# Side-chain choices in a minibinder against a thioesterase

A tryptophan, set on a helix among several arginines, is the most distinctive residue of this site on a thioesterase from the Bacteroidota/Chlorobiota group. The site also takes in neighboring strands and a long loop at the end of the chain.

Target sequence: MSRTSMTEQALEHLEQLIMQEMPITEHLQFSLSPKEDGCLCASAPLKPNANHMGTAFGGSLSMLATVTGWAMMHQLVDNMKQQVEVIIQESDIEYLKPVCENISVVCERPNEDALDRFQAMLDRWGRARLDLKCKIEAAGECAFTFMGRYVALADDKEDDQPAHASLTPVGIAEE

Starting minibinder: MKITEEQARKIFDQLMIRAYLYPSPLTTEELVEWYVRLLRRHLKKNGMTDEEIEEFLSREIKEAEWATQ

In silico complex, binder last:
């Protein structure tokens, strides 16, 4: 399986998976396509994603960027032959200009150093973090920026991890 | 019985997963500093010498910092 190769058919499969896992995303009416240098593009029509002013609703922009990064994560981990769950922990978003046209989100492919570190975490810890950047241009200018911190969770039969309450694993002496 | 490096590494990994990959009210830097302090004491209590502890922590922290850049 080529790490850089993704057919239109594989992207259609990811679209279906996204809508199956997160049914609200069906309302975006998005489609995925490959872009240069391994970047991933998600496009969506303006009309179902418009606010009352006829520009893109910010919530649709953030959701579309979120799912684009999610799709990139799955693309990357498929190339690593890993079965994972993907969650997003944080996002940082700037709404710079109105989007008055059909929406196109581009998620950058991380560089090889970032991918090496991500693989090493996944191999060693069964969990790995990756920051992904997305951008929307409108009328030739940057209208929206997104950074999402995603975590891949390999199928780990272990550990009912204490989620939000405990900072210290059971069995470590406290001081 | 003296803790092995494999056992120490398992504990280190659990702490780093919490520090780097879980949401927390503390910053990652604060958590790593606190966890390293706890682990250092735990390793000493369980039979590692100061030299063994510093060699272990130096190596493992460097690798975790690289992986999480």
């Amino acid at each position: 399986m080529s790490r850089t190769s993704m057919t239109e058919q594989a992207l259609e499969h990811l679209e279906q998976l996204i809508m199956q896992e997160m049914p609200i995303t069906e309302h975006l009416q998005f489609s995925l396509s490959p872009k240069e240098d391994g970047c991933l593009c998600a496009s969506a029509p303006l009309k179902p994603n418009a606010n009352h002013m006829g520009t893109a609703f910010g919530g649709s922009l953030s959701m579309l960027a979120t799912v684009t990064g999610w799709a990139m994560m799955h693309q990357l981990v498929d190339n690593m032959k890993q079965q994972v769950e993907v969650i997003i922990q944080e996002s940082d978003i700037e709404y710079l200009k109105p989007v008055c046209e059909n929406i196109s989100v581009v998620c950058e492919r991380p560089n090889e150093d970032a991918l090496d570190r991500f693989q090493a975490m996944l191999d060693r810890w069964g969990r790995a973090r990756l920051d992904l950047k997305c951008k929307i241009e409108a009328a030739g200018e940057c209208a929206f920026t997104f950074m999402g911190r995603y975590v891949a969770l390999a199928d780990d039969k272990e550990d009912d991890q204490p989620a939000h309450a405990s900072l210290t694993p059971v069995g470590i002496a406290e001081e | 019985m003296k803790i092995t490096e494999e056992q120490a590494r398992k504990i280190f990994d659990q702490l780093m997963i919490r520090a780097y990959l879980y949401p927390s009210p503390l910053t990652t830097e604060e958590l790593v500093e606190w966890y390293v302090r706890l682990l250092r004491r735990h390793l000493k209590k369980n039979g590692m010498t100061d030299e063994e502890i510093e060699e272990f922590l130096s190596r493992e922290i460097k690798e975790a910092e690289w992986a999480t850049q």

The structures, like the effect of each substitution, come from computer predictions and are not measured. Each candidate is compared with the working design, the best one up to that point. All substitutions are in the 69-residue binder, and every residue numbered above 69, including that tryptophan, Trp125, is the target's.

## Leu31 to Tyr

Leu31, in binder helix 2, makes no steady contact with the target. What does a tyrosine do here?

Result: The substitution is predicted to weaken binding and is dropped. The model cannot place this candidate with confidence, so contacts offer no explanation. Possibly the larger ring fits poorly among the binder's own helices.

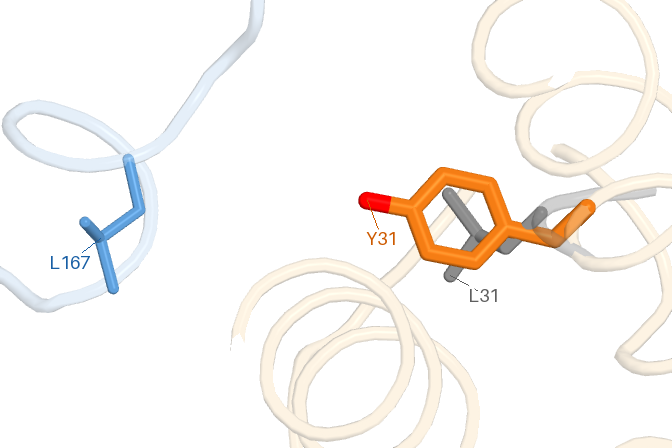
Leu31 to Tyr, with the old side chain in gray, the new one in orange and target Leu167 in blue. In every panel, a dashed line is a polar contact in that particular model; only those that persist from model to model count as bonds in the text.

## Leu21 to Arg and Tyr22 to Phe

Leu21, in helix 1, lies against target Trp125, Arg127 and Arg129 and makes a backbone hydrogen bond to Gln89. Tyr22, in the following loop, grazes Gln89 and Arg127. How does changing both play out?

Result: The calculation strongly disfavors the pair, which is discarded. No reliable bound arrangement emerges. A positive charge beside two target arginines is a plausible cause, though the two effects cannot be separated.

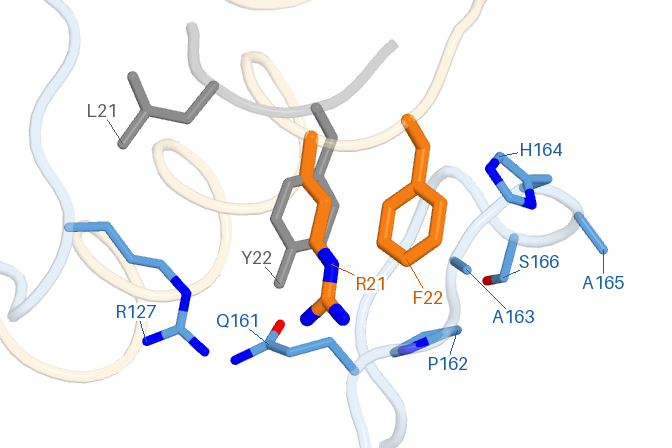
Leu21 to Arg and Tyr22 to Phe, overlaid on the earlier pose, with target Arg127 and Gln161 through Ser166.

## Glu60 to Ile

Glu60, in helix 3, forms a salt bridge with target Arg124. What follows when isoleucine takes its place?

Result: Binding is predicted to weaken greatly, so Glu60 stays. The binder's placement becomes uncertain, probably because a hydrocarbon side chain cannot pair with the arginine's charge.

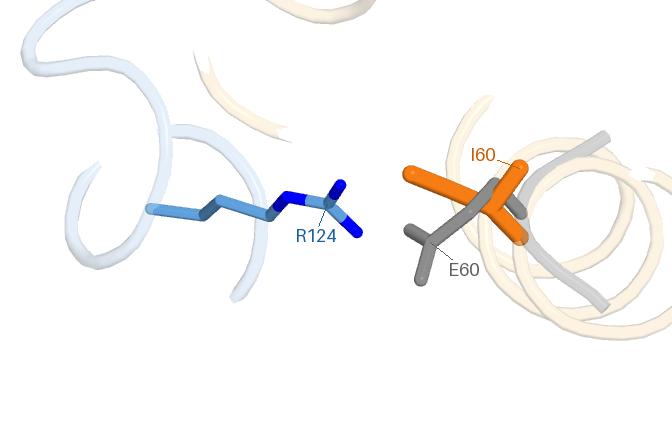
Glu60 to Ile, overlaid on the earlier pose, with target Arg124.

## Met16 to Pro and Tyr22 to Ser

Met16, in helix 1, rests on target Trp125, while Tyr22 lightly brushes Gln89 and Arg127. What do proline and serine do together?

Result: This candidate is computed to be highly unfavorable and is set aside, with no dependable picture of its interface. Proline lacks the backbone hydrogen that a helix needs and may distort helix 1, but losing the tyrosine could also contribute.

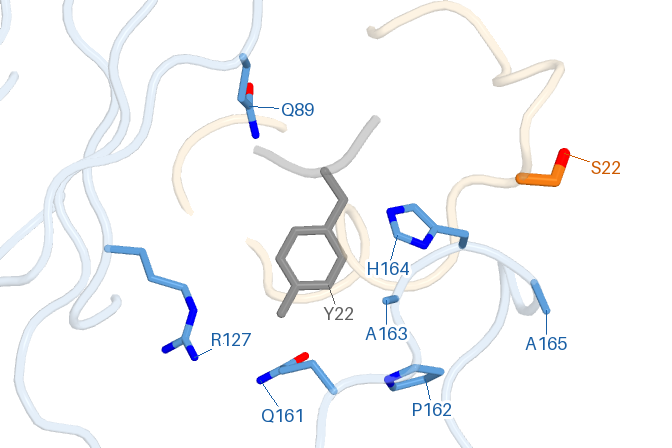
Tyr22 to Ser, overlaid on the earlier pose, with target Gln89, Arg127 and Gln161 through Ala165.

## Ala67 to Ile

Ala67, in helix 3, only just reaches target Arg117 and Met121. How does a larger, branched side chain fare?

Result: Predicted binding is essentially unchanged, and alanine stays. Ile67 meets Ala120, Met121 and Trp125, while binder Tyr20 gains contact with Trp125 and binder Thr68 with Met121. The added packing may be offset by isoleucine's branch next to the backbone, which is somewhat awkward in a helix.

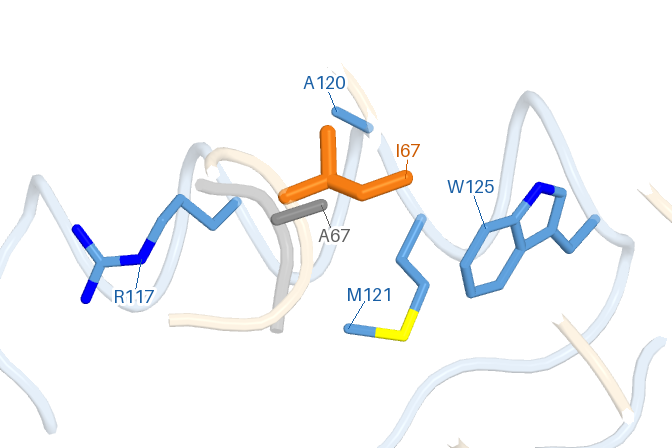
Ala67 to Ile, with target Arg117, Ala120, Met121 and Trp125.

## Tyr20 to Phe and Glu60 to Asn

Tyr20, in helix 1, makes a backbone hydrogen bond to target Arg129, and Glu60 pairs with Arg124. What is the effect of removing a hydroxyl from one position and the charge from the other?

Result: The pair is predicted to weaken binding sharply and is not kept. The model finds no convincing placement. Phenylalanine leaves the backbone groups available, so the lost charge is the likelier cause, as with Ile60, although neither substitution is tested alone.

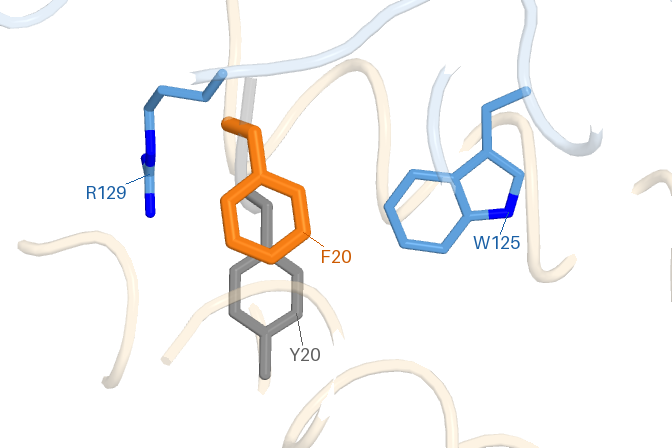
Tyr20 to Phe, with target Trp125 and Arg129.

## Arg41 to Asn

Arg41, in helix 2, forms a salt bridge with Glu175 at the target's very end. What happens with a short, neutral side chain?

Result: The calculation is about indifferent, and the working design keeps arginine. Asn41 has no lasting target contact, while binder His42 settles against Ile172. A salt bridge to a presumably mobile chain end may be worth little, or the new contact may compensate.

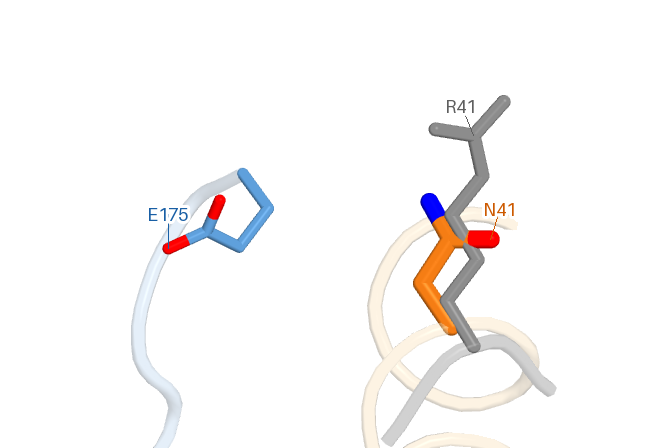
Arg41 to Asn, with target Glu175.

## Arg9 to Glu

Arg9, in helix 1, lies against target Arg124, bringing two positive charges close together. What does reversing the binder's charge do?

Result: The reversal is computed to be unfavorable, so Arg9 remains. The complex is too uncertain for contacts to explain this. Binder Asp13, Glu60 and Glu63 already pair with Arg124, and another acid may crowd them with negative charge.

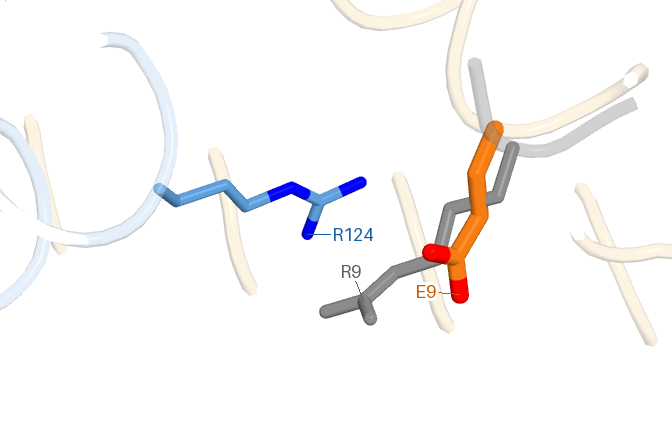
Arg9 to Glu, with target Arg124.

## Leu21 to Phe

Leu21 touches target Trp125, Arg127 and Arg129, with a backbone hydrogen bond to Gln89. How does an aromatic ring compare?

Result: Phenylalanine is predicted to strengthen binding and enters the working design. It contacts Trp125, Arg127, Ala128 and Val151, and binder Arg18 gains a hydrogen bond to the Ser166 backbone. The backbone bonds from position 21 to Gln89 and from Tyr20 to Arg129 are lost. The broader ring probably fills the nonpolar space between the target's helix and strands well enough to outweigh them.

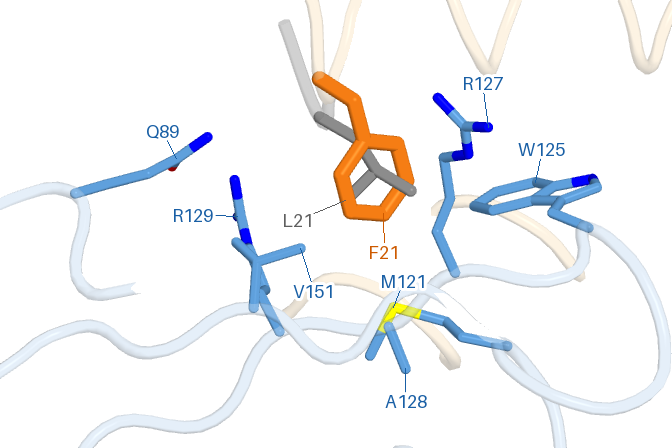
Leu21 to Phe, with target Gln89, Met121, Trp125, Arg127, Ala128, Arg129 and Val151.

## Leu31 to Ser and Tyr35 to Gln

In helix 2 of the new working design, Leu31 skims target Leu167, while Tyr35 leans on that leucine and hydrogen-bonds to its backbone. What do two smaller, polar residues do?

Result: The calculation disfavors them, and neither is kept. Ser31 has no steady target contact, and Gln35 scarcely reaches Thr168. The binder shifts, gaining contacts through Tyr20 and Phe21 but losing the packing of Leu15 and Arg18 on Pro169 and of Asp13 on Arg124. Tyr35 may help hold the target's loop, though Ser31 could share the blame.

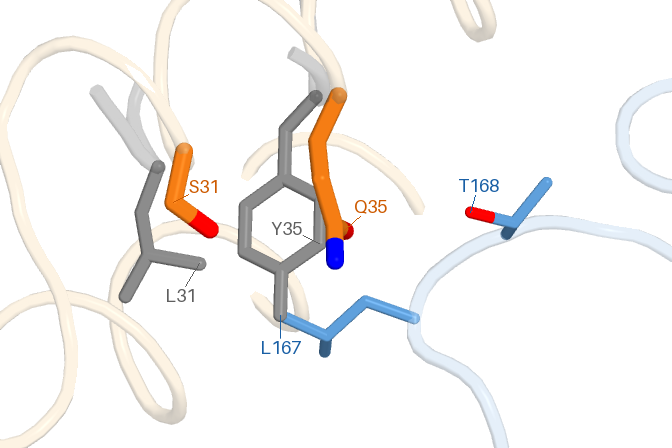
Leu31 to Ser and Tyr35 to Gln, with the old binder overlaid on the new pose beside target Leu167 and Thr168.

## Glu60 to Asp

Glu60 still pairs with target Arg124. What if the same charge sits on a side chain one carbon shorter?

Result: Aspartate is computed to be unfavorable, and glutamate stays. The salt bridge survives, but binder Arg9 no longer lies against Arg124, while Tyr20 gains contact with Trp125 and Phe21 a backbone bond to Gln89. Charge alone seems insufficient: glutamate's reach, or its greater ease in a helix, probably matters too.

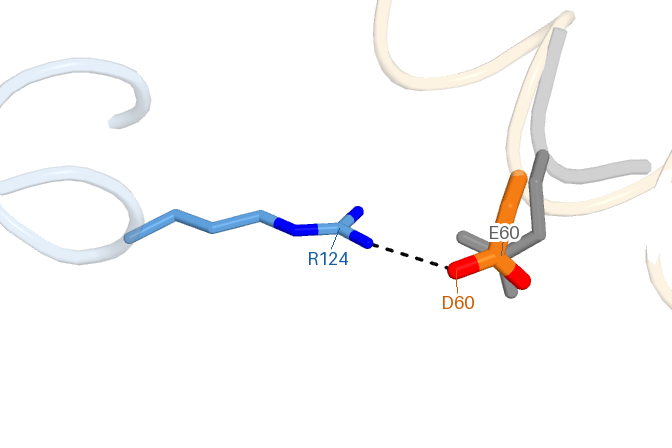
Glu60 to Asp, with target Arg124.

## Tyr22 to Ser

Loop residue Tyr22 now rests against target Gln161. How does serine fare as a lone substitution?

Result: It is predicted to weaken binding and is rejected. Ser22 has no steady partner on the target, and the binder shifts. Its Tyr20, Trp34 and Tyr35 find new packing, but Leu15 leaves Pro169, and the hydrogen bonds to the Ser166 and Leu167 backbones disappear. The ring likely helps align the binder with the target's loop.

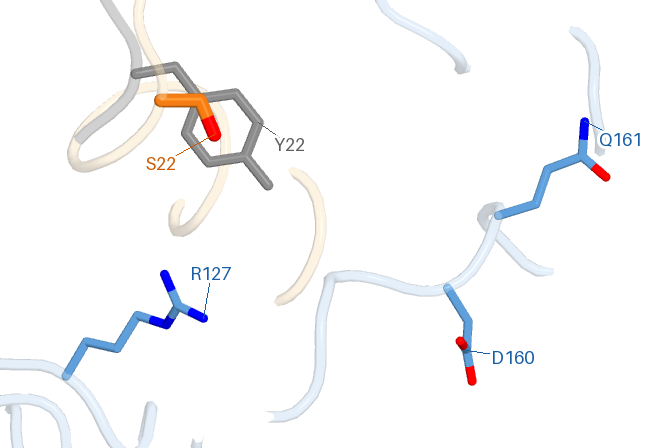
Tyr22 to Ser, with target Arg127, Asp160 and Gln161.

## Glu60 to Phe

Glu60 meets target Arg124 through a salt bridge, and aromatic rings can also interact with arginine by stacking. What does phenylalanine do here?

Result: The calculation heavily disfavors it, leaving the working design as it is. No trustworthy complex is predicted. Every candidate with a neutral residue here fares very poorly, which suggests that the negative charge is important.

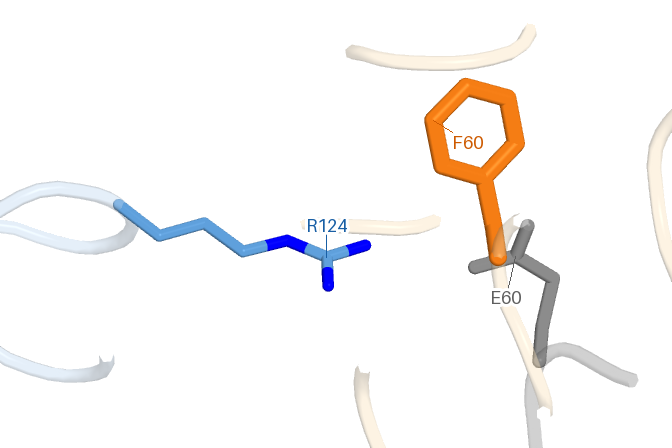
Glu60 to Phe, with target Arg124.

## Gln14 to Ser

Gln14, in helix 1, touches target Pro169. What comes of shortening it?

Result: The substitution is computed to be roughly neutral and is not carried forward. Ser14 loses the contact, perhaps at little cost because binder Leu15 and Arg18 also cover Pro169.

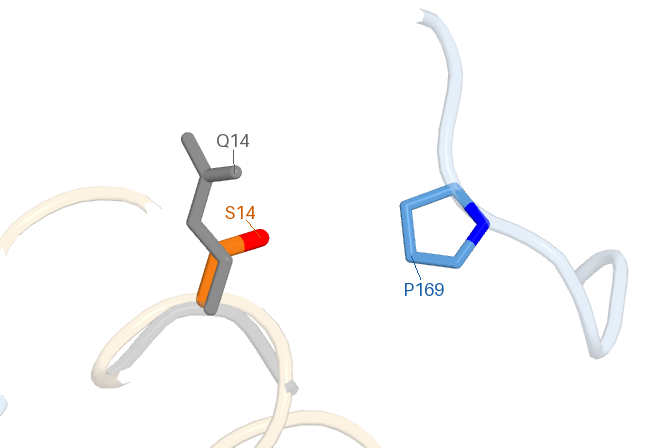
Gln14 to Ser, with target Pro169.

## Ala67 to Leu

Ala67 still makes only glancing contact with target Arg117 and Met121. How does leucine fare at this helix 3 position?

Result: The calculation favors leucine, which joins Phe21 in the working design. Leu67 nestles against Ala120, Met121 and Trp125, while Phe21 gains contact with Met121 and Arg129 and a backbone bond to Gln89. Isoleucine reaches the same target residues without benefit, so leucine's shape or better fit to a helix may be the difference. Phe21 may also matter, since the isoleucine candidate lacks it.

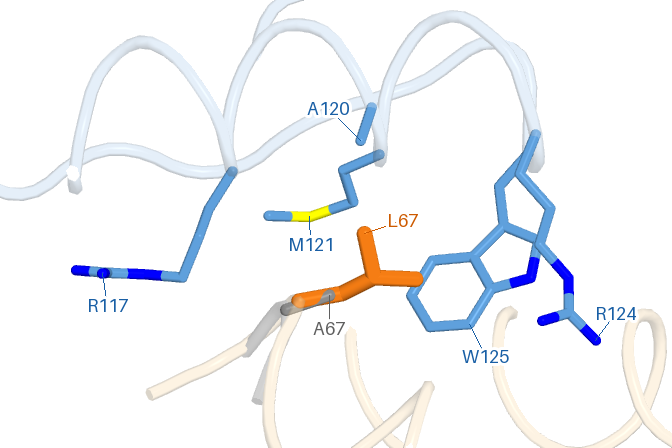
Ala67 to Leu, with target Arg117, Ala120, Met121, Arg124 and Trp125.

## Leu26 to Lys and Thr28 to Glu

Leu26, in the loop before helix 2, grazes target Leu167. Thr28, in that helix, has no steady target contact. What is the effect of placing charges at both?

Result: The pair is predicted to strengthen binding, and both are kept. Glu28 forms salt bridges with Arg129 and Arg149, Lys26 makes no lasting target contact, and Tyr20 regains its backbone bond to Arg129. Matching the positive charge on the target's strands is the likeliest reason, though no candidate separates Glu28 from Lys26.

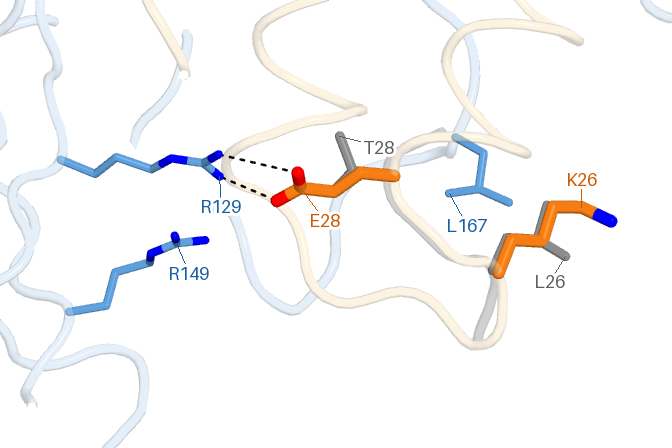
Leu26 to Lys and Thr28 to Glu, with target Arg129, Arg149 and Leu167.

## The resulting design and the target's preferences

The best design of the series carries Leu21 to Phe, Leu26 to Lys, Thr28 to Glu and Ala67 to Leu. The calculation favors it far above the starting design and models its interface with confidence.

Final sequence: MKITEEQARKIFDQLMIRAYFYPSPKTEEELVEWYVRLLRRHLKKNGMTDEEIEEFLSREIKEAEWLTQ

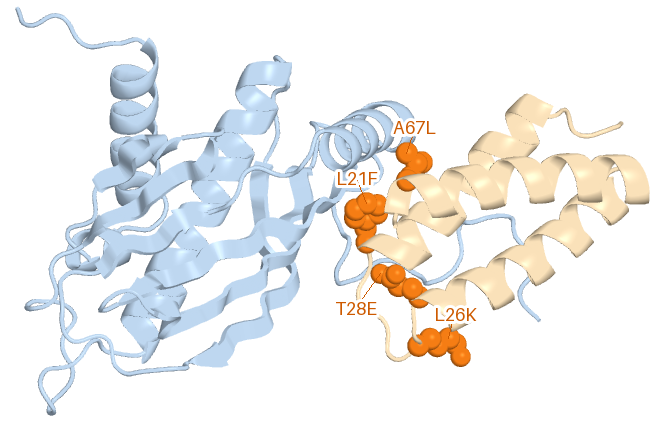
The whole final complex, with the target in pale blue, the binder in pale orange and the side chains that differ from the start as orange spheres.

The predictions favor a binder that surrounds target Trp125 and the nearby Ala120, Met121 and Val151 with nonpolar surface. Phenylalanine at 21 and leucine at 67 suit this patch, supported by binder Met16, Ile17, Tyr20, Ala64, Trp66 and Thr68.

Around the patch, they favor well-placed acids facing the target's arginines: Asp13 and a full-length glutamate at 60 for Arg124, and probably Glu28 for Arg129 and Arg149. Along the target's loop, they favor keeping Tyr22 and, less certainly, Tyr35, whereas positions 14 and 41 tolerate the smaller polar residues tried.

The predictions argue against a neutral or shortened residue at 60, glutamate at 9, serine at 22 and tyrosine at 31. Proline at 16 and arginine at 21 also look best avoided, although each appears only alongside another substitution.